# Design review: a minibinder against Skp

This site on the outer membrane chaperone Skp from Bacteroidota is a long, mostly helical surface where nonpolar side chains lie among lysines, arginines and aspartates. A binder has to cover the greasy patches while leaving the neighbouring charges either paired or in water.

Target sequence: MKAKFLVIPLFCLLGTASLAQDVTVTDEELTKYATAMDSINEMSAEVKEMITELVKNNKAVTAARYNEISKIIADETKLAEAKATSEEVAFVKELAVKRDSATAQINAAVQSLAKDYVGASTFNKVRKA

Starting design, a three-helix minibinder of 67 residues: MSAREARRALRKFVRTSRSIFRAWDAYDAGREGEADDDDVILVALLGDDLRPAFRSLERGSLRLLRQ

Computed backbone of the complex, before any changes:
């Protein structure tokens, strides 16, 4: 409980300032970053609407059962232990294809917006912690 | 887009991301009932691959809002 703790409070104050410090950007950089965030948010909302509609309106599984089966879909032993039916497994596997597509699409959009629209310099400046 | 509109868009993104992060935390903890049902379904679909990217985007949005 010696000099180390006295230094820690000073670093906590500096660390807090670093974590909370503002990033200076132009109005153009701000609007480009915000436009990119809007686009990503819209894509995520579209995926959420699509998938929740499919999960909530299907006759194979409840939403809770979907969440349970999706966690273990790659493990045949755990599927057997959970007494997963072939109908439940088929539905979850069908949605896994949609997951792969949606995840790739969002990831590609994030990278494209960062490199080609916002600009890598601006994007890295804003992201660095 | 104006600076005012840009800040509004950033606040919207932060709200949405925080709801999703609560769902990720609840999903990982096995406490899905503590988060929004639709968000839990979404994070179960997305998995962990996009989680660090959304964290980074949210942090950047918060930093710009303090500008």
């Amino acid at each position: 409980m010696k000099a180390k703790f006295l230094v820690i409070p000073l670093f906590c104050l500096l660390g807090t300032a670093s974590l909370a410090q503002d990033v200076t950007v132009t109005d153009e950089e701000l609007t480009k970053y915000a436009t990119a965030m809007d686009s990503i948010n819209e894509m995520s909302a579209e995926v959420k609407e699509m998938i929740t509609e499919l999960v909530k309106n299907n006759k194979a599984v409840t939403a809770a059962r979907y969440n349970e089966i999706s966690k273990i879909i790659a493990d045949e032993t755990k599927l057997a232990e959970a007494k997963a039916t072939s109908e439940e497994v088929a539905f979850v596997k069908e949605l896994a294809v949609k997951r792969d597509s949606a995840t790739a699409q969002i990831n590609a959009a994030v990278q494209s917006l960062a490199k080609d629209y916002v600009g890598a310099s601006t994007f890295n400046k804003v992201r660095k912690a | 887009m104006s600076a005012r509109e840009a800040r509004r868009a950033l606040r919207k993104f932060v709200r949405t991301s925080r709801s999703i992060f609560r769902a990720w935390d609840a999903y990982d903890a096995g406490r899905e009932g503590e988060a929004d049902d639709d968000d839990v379904i979404l994070v179960a679909l997305l998995g962990d691959d996009l989680r660090p990217a959304f964290r980074s985007l949210e942090r950047g949005s918060l930093r710009l809002l303090r500008q």

Nothing here has been measured; both the structures and the effects on binding are computed predictions. Each candidate is made from, and compared with, the best design so far, called the parent sequence.

## F13Q

Binder Phe13, in helix 1, rests against target Met37, Ile40 and Asn41. The F13Q swap greatly reduces predicted affinity. Glutamine keeps only the Met37 contact, and binder Leu10 and Thr16 also lose some packing. The ring probably supplies a broad nonpolar face that a flexible amide cannot replace.

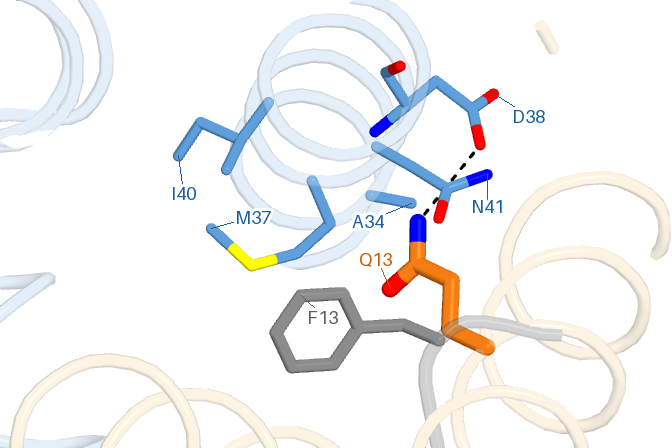
F13Q, with the old side chain in gray, the new one in orange, and target residues including Met37, Ile40 and Asn41 in blue. In every panel, a dashed line is a polar contact in that particular model; the text goes by what most predictions agree on, which may be fewer bonds.

## D38L

In helix 2, binder Asp38 touches target Lys48 and Thr52 and forms a salt bridge with Lys56. Neither the parent sequence nor the D38L variant is predicted to be the better binder, so the parent stays. Leucine retains only Thr52, which suggests that this salt bridge is dispensable or that small packing gains nearby offset its loss.

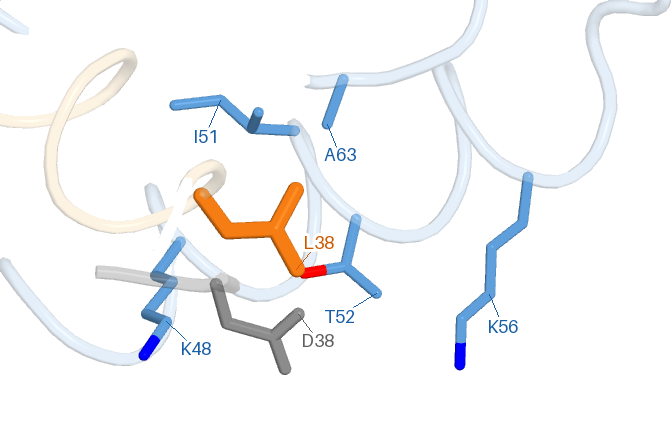
D38L beside target Lys48, Thr52 and Lys56.

## L46F + S56A

Binder Leu46, in helix 2, only grazes target Thr103 and Ile106, while Ser56 in helix 3 lies against target Arg127. Modelled binding moves neither up nor down, and the pair is set aside. Phe46 reaches target Ser44 and Ile106, but Ala56 largely lets go of Arg127. The effects may cancel, or both may be small.

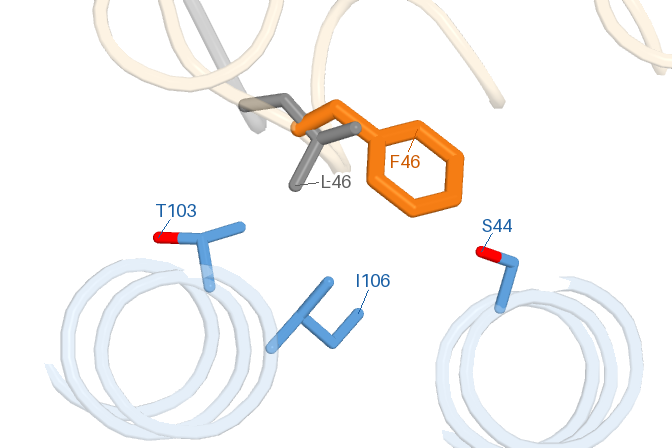
L46F near target Ser44, Thr103 and Ile106.

## D38L + L45V

This candidate replaces binder Asp38, the partner of target Lys56, along with helix 2 neighbour Leu45, which contacts target Ile51 and Arg99. Predicted affinity comes out flat, leaving the parent sequence in place. Leu38 meets target Thr52 and Val55. Val45 keeps both of leucine's partners and adds a backbone hydrogen bond to target Thr103, which may be why the smaller side chain is tolerated.

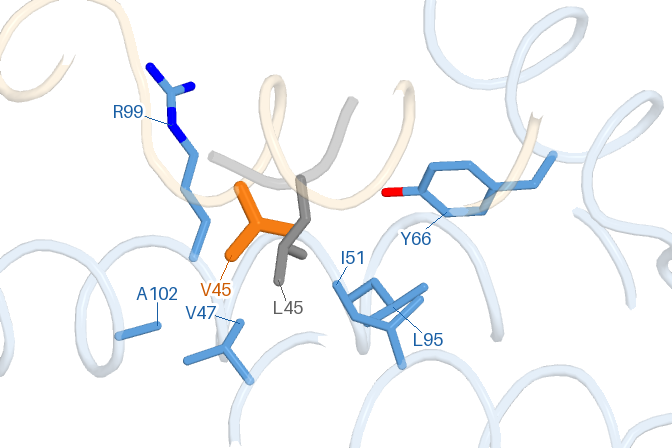
L45V among target Val47, Ile51, Leu95 and Arg99.

## F13T + L46R + L57F

Binder Phe13 covers target Met37, Ile40 and Asn41, and binder Leu46 is hardly engaged. Leu57, in helix 3, contacts target Tyr33, Met37, Ile40, Val110 and Phe123. As a result of the three swaps, much predicted affinity is lost.

Thr13 no longer reaches Ile40, and Arg46 brings a positive charge close to target Arg99, although Phe57 spreads onto target Ala36 and Ala114. Losing the ring at position 13 is a plausible cause given F13Q, but no swap is isolated here.

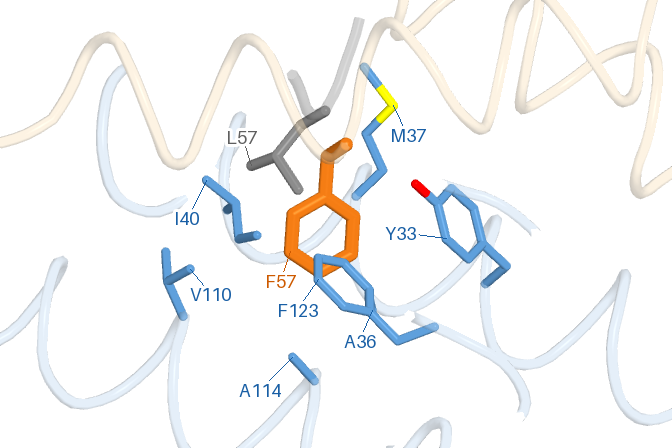
L57F with target Tyr33, Met37, Ile40, Val110 and Phe123.

## L10K

Binder Leu10, in helix 1, nestles against target Tyr33, Ala34 and Met37. The L10K swap sharply reduces predicted affinity. The variant cannot be placed reliably on the target, so its contacts are unknown. The likely difficulty is the cost of stripping water from a charged amine on a nonpolar patch.

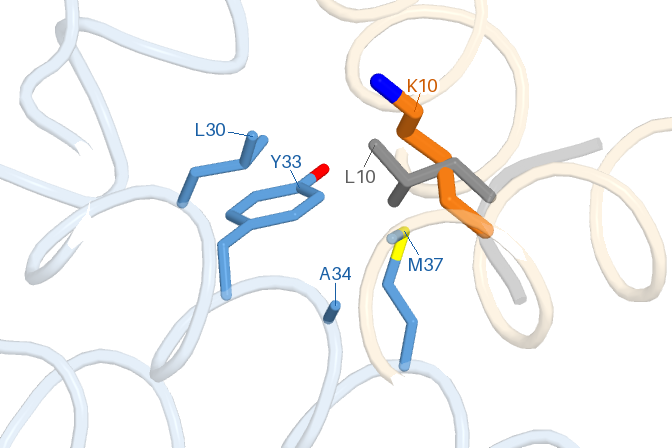
L10K and target Leu30, Tyr33, Ala34 and Met37.

## L50A

From helix 3, binder Leu50 leans on target Thr103, Ile106 and Asn107. Of the parent sequence and the L50A variant, the parent is predicted to bind better. Alanine makes no lasting contact, and binder Phe13 and Phe54 lose their packing with target Ile40 and Ile106, respectively. Leucine's length appears to support the surrounding hydrophobic cluster.

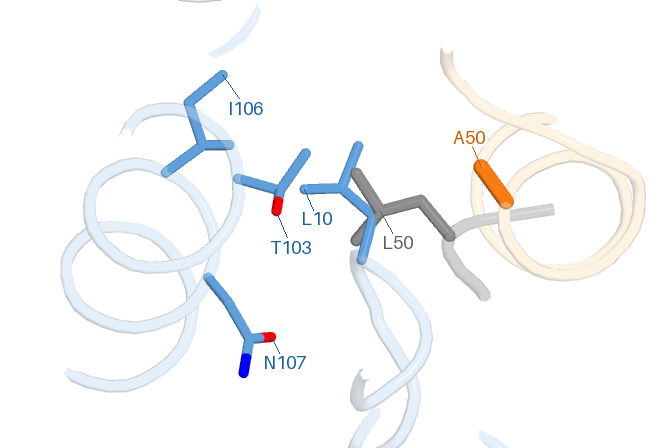
L50A opposite target Thr103, Ile106 and Asn107.

## A3W + S61W

Binder Ala3, in helix 1, skims target Leu30 and Thr31, and Ser61 in helix 3 skims target Tyr33 and Met37. With tryptophan at both, modelled binding moves steeply downward. No dependable bound arrangement emerges. One or both positions may lack room for so large a ring.

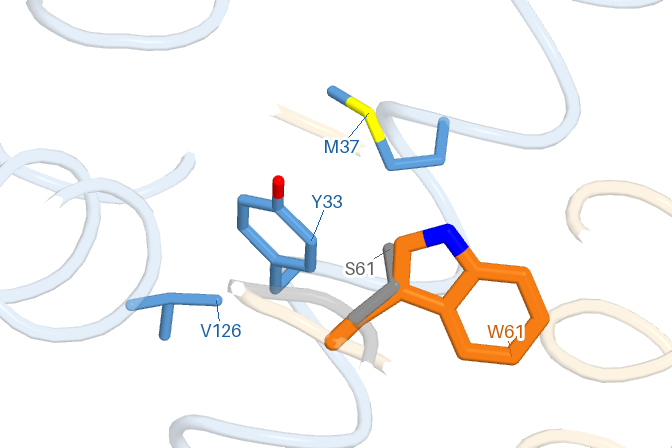
S61W near target Tyr33, Met37 and Val126.

## D37E + D49Q

Binder Asp37, in helix 2, has no consistent partner, and Asp49 in helix 3 just brushes target Thr103. Predicted affinity comes out higher, and this candidate becomes the parent sequence. Glu37 forms a salt bridge with target Lys56, plausibly through the reach of its extra methylene, while Gln49 settles against Thr103. Binder Arg63 also gains contact with target Arg127 and Lys128. Either swap could be responsible.

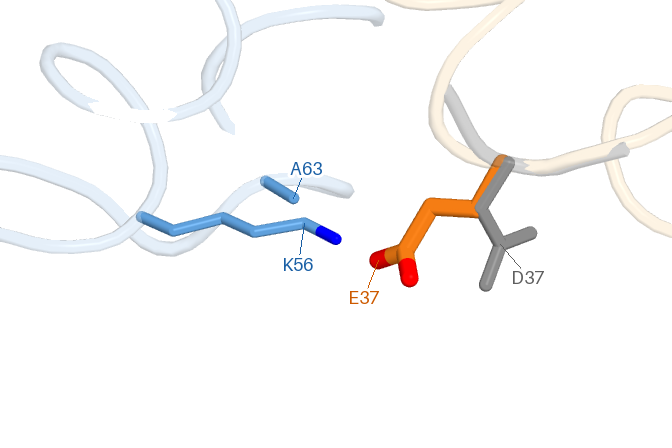
D37E beside target Lys56 and Ala63.

## Q49D + A53L + S56T

Along binder helix 3, Gln49 touches target Thr103, Ala53 has no regular contact, and Ser56 now only approaches target Tyr33 and Arg127. Predicted affinity is gained with these swaps, and all three carry forward alongside Glu37.

Leu53 reaches target Val110 and Thr56 lies against Arg127, while the restored Asp49 eases away from Thr103. Added nonpolar coverage is a reasonable explanation, though the contributions are not separated. Glutamine at 49 appears unnecessary in this setting.

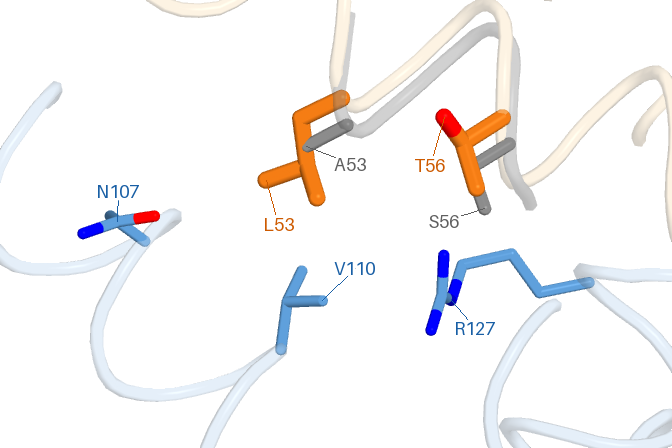
A53L and S56T with target Asn107, Val110 and Arg127.

## L57F + S61M

Binder Leu57 sits among target Met37, Ile40, Val110 and Phe123, with a backbone hydrogen bond to Tyr33. A turn along, binder Ser61 lightly touches Tyr33 and Met37. The double swap reduces predicted affinity and is dropped. Phe57 keeps the packing partners but loses the hydrogen bond, and Met61 meets Met37. Binder Leu10, Phe13 and Thr16 all shed contacts, suggesting that the added bulk crowds helix 1.

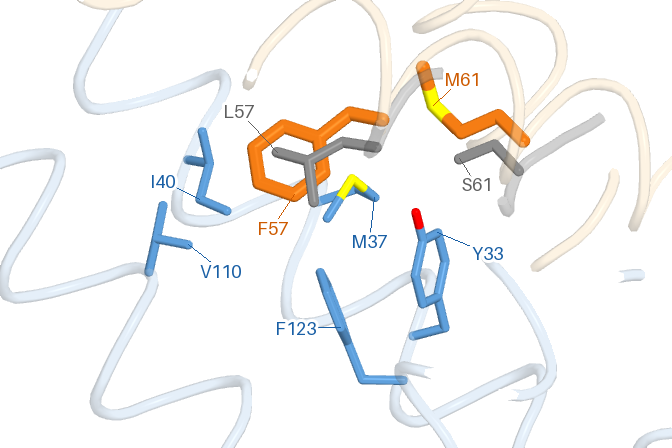
L57F and S61M against target Tyr33, Met37, Ile40, Val110 and Phe123.

## L45F

Binder Leu45 lies against target Ile51 and Arg99. Between the parent sequence and the L45F variant, the better predicted binder is the variant, which becomes the new parent. Phe45 keeps both contacts and extends to target Val47, Leu95 and Lys98. The ring seems to fill a pocket of aliphatic groups and lysine and arginine stems that leucine and valine only partly occupy.

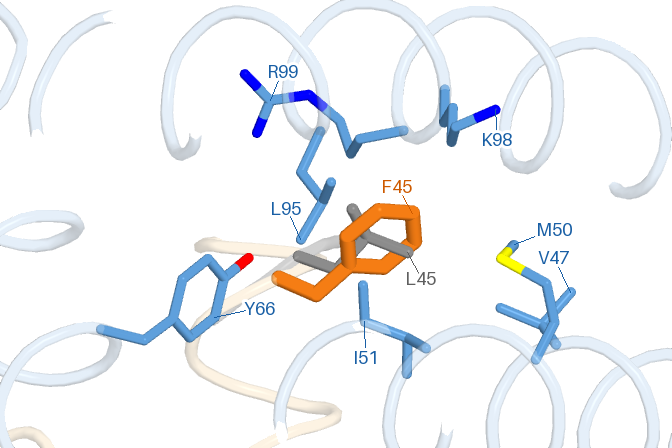
L45F among target Val47, Ile51, Leu95, Lys98 and Arg99.

## G30W + T56Y + R63I

Binder Gly30, in the loop after helix 1, grazes target Lys71. In helix 3, Thr56 contacts target Arg127, and Arg63 hydrogen-bonds to the backbone of target Val126, Arg127 and Ala129. Computed binding moves downward, so the parent sequence stands.

Trp30 engages target Asn67 and Lys71 and Tyr56 adds target Phe123, but Ile63 cannot make arginine's hydrogen bonds. Binder Tyr27 also loses its bond to the Asn67 backbone, and salt bridges to target Lys56 and Arg99 disappear. These polar losses may outweigh the new packing.

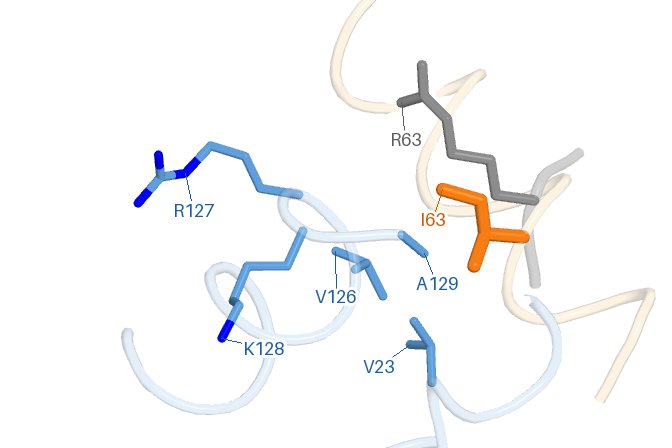
R63I beside target Val126, Arg127, Lys128 and Ala129.

## L46F

Binder Leu46, now next to Phe45, makes only glancing contact with target Arg99 and Thr103. Predicted affinity is level after L46F, and the swap is not kept. The ring finds target Val47, a different partner from those in the earlier Phe46 candidate, so this position may have no well-defined pocket to fill.

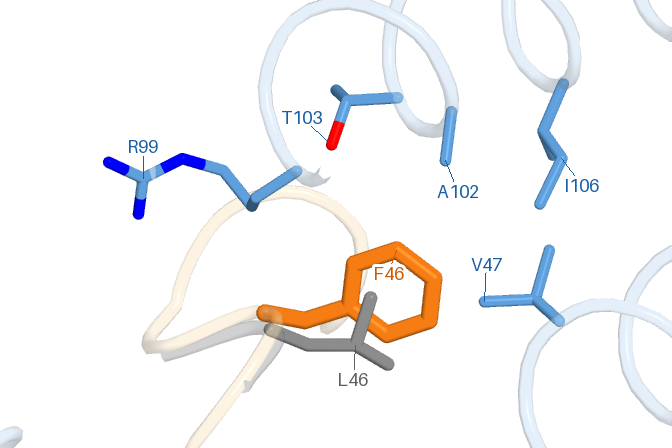
L46F near target Val47, Arg99, Thr103 and Ile106.

## A9T + F21L

In binder helix 1, Ala9 sits at the edge of target Ala34 and Asp38, while Phe21 has no persistent target contact. Predicted affinity is neither gained nor lost, and the parent sequence remains. Thr9 closes onto Ala34 and Asp38, and Leu21 stays unengaged. A new salt bridge from binder Lys12 to target Asp38 may be offset by lost polar contacts at binder Glu37 and Arg63.

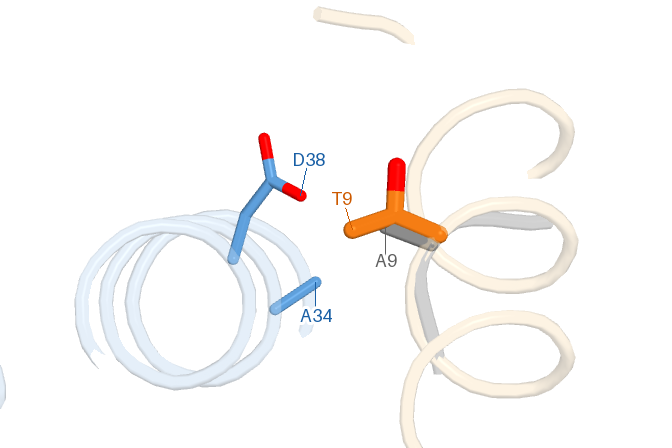
A9T facing target Ala34 and Asp38.

## G30V

Here binder Gly30, on the fringe of target Lys71, changes alone. The G30V swap reduces predicted affinity. Valine touches target Asn67, but binder Tyr27 loses its hold on Asn67 and a backbone hydrogen bond to Lys71. Tyr27 is also disturbed in the Trp30 candidate, so glycine's small size or backbone freedom probably helps seat it.

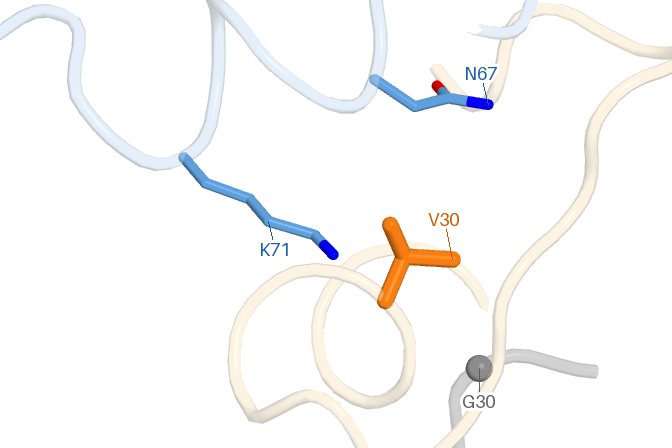
G30V next to target Asn67 and Lys71.

## L10K + L53Y

Binder Leu10 covers target Tyr33, Ala34 and Met37, and binder Leu53 covers target Val110. Of the parent sequence and this variant, the parent is by far the better predicted binder. Lys10 scarcely reaches the target, and Tyr53 leaves Val110 for target Phe11. L10K alone could account for the drop, so the effect of tyrosine remains uncertain.

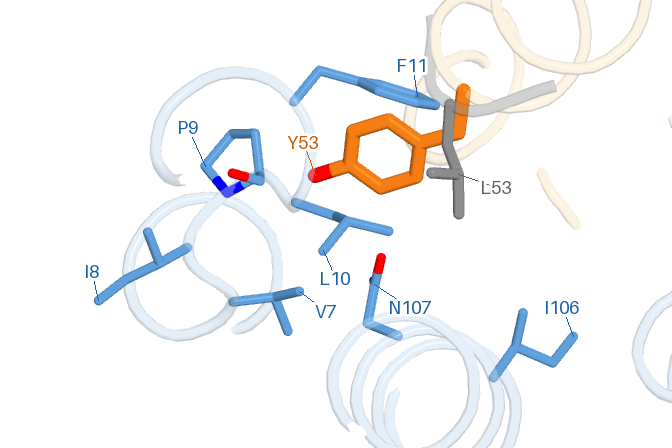
L53Y with target Phe11, Ile106 and Asn107.

## D38E + D49R + L57N

Binder Asp38 pairs with target Lys56, binder Asp49 pairs with target Arg99 close to Asp100, and binder Leu57 contacts target Met37, Ile40 and Phe123. Modelled binding shifts in neither direction, and the swaps are not adopted.

Glu38 keeps its salt bridge, while Arg49 bridges to Asp100 and now has Arg99 as its like-charged neighbour. Asn57 gives up Ile40 and Phe123 but hydrogen-bonds to target Tyr33. That bond, or the other swaps, may compensate for the lost packing.

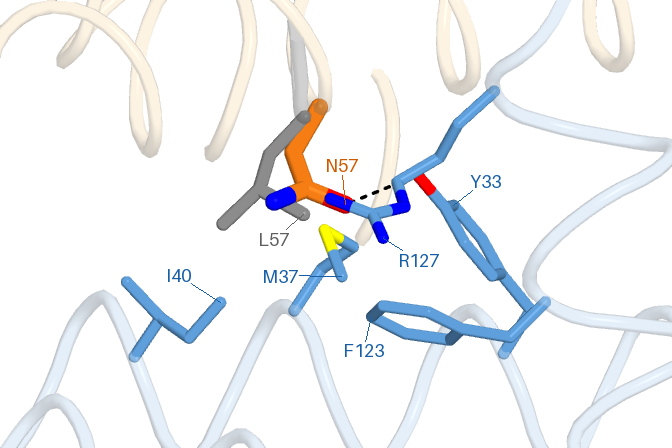
L57N among target Tyr33, Met37, Ile40 and Phe123.

## D37E + L45F + A53L + S56T

The best design overall is the L45F candidate, which carries these four changes from the start. It is predicted to bind far better than the starting design, with a confidently modelled interface.

Final sequence: MSAREARRALRKFVRTSRSIFRAWDAYDAGREGEADEDDVILVAFLGDDLRPLFRTLERGSLRLLRQ

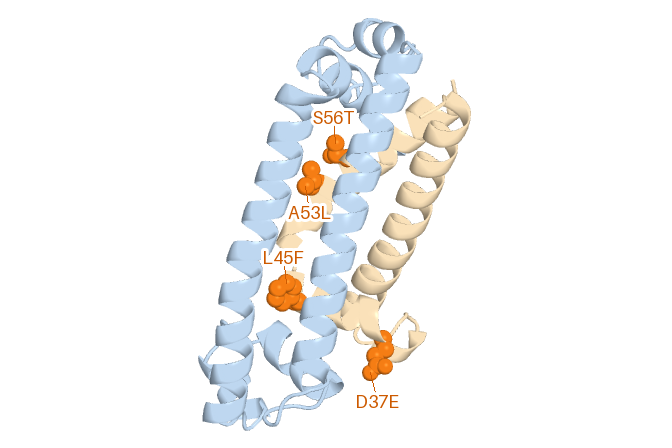
The whole final complex, with the target in pale blue, the binder in pale orange, and the side chains changed by D37E + L45F + A53L + S56T as orange spheres.

## What Skp asks of a binder

The predictions favor nonpolar anchors on all three binder helices. In helix 1, Leu10 and Phe13 cover the patch around target Met37. In helix 2, phenylalanine at 45 reaches further than leucine into the pocket around target Ile51 and Leu95. In helix 3, position 50 needs more than alanine to meet target Ile106, and Leu53 and Thr56 are favored as part of a combined change.

Around these anchors, the favored design keeps binder Gly30 in the loop, Glu37 facing target Lys56, and Arg63 bonded to the target's backbone, though only glycine is tested alone. Binder positions 38, 46 and 49 appear permissive, and 57 accepts leucine or, in one combination, a hydrogen-bonding asparagine.

The predictions argue against lysine at binder position 10, polar replacements at 13 and a larger residue at 30. Both candidates with Phe57 and both with a bulky residue at 61 also fare worse, always in combination with other swaps. Extra contact alone is a poor guide: a larger side chain is expected to help where it fills open space without unseating its neighbours.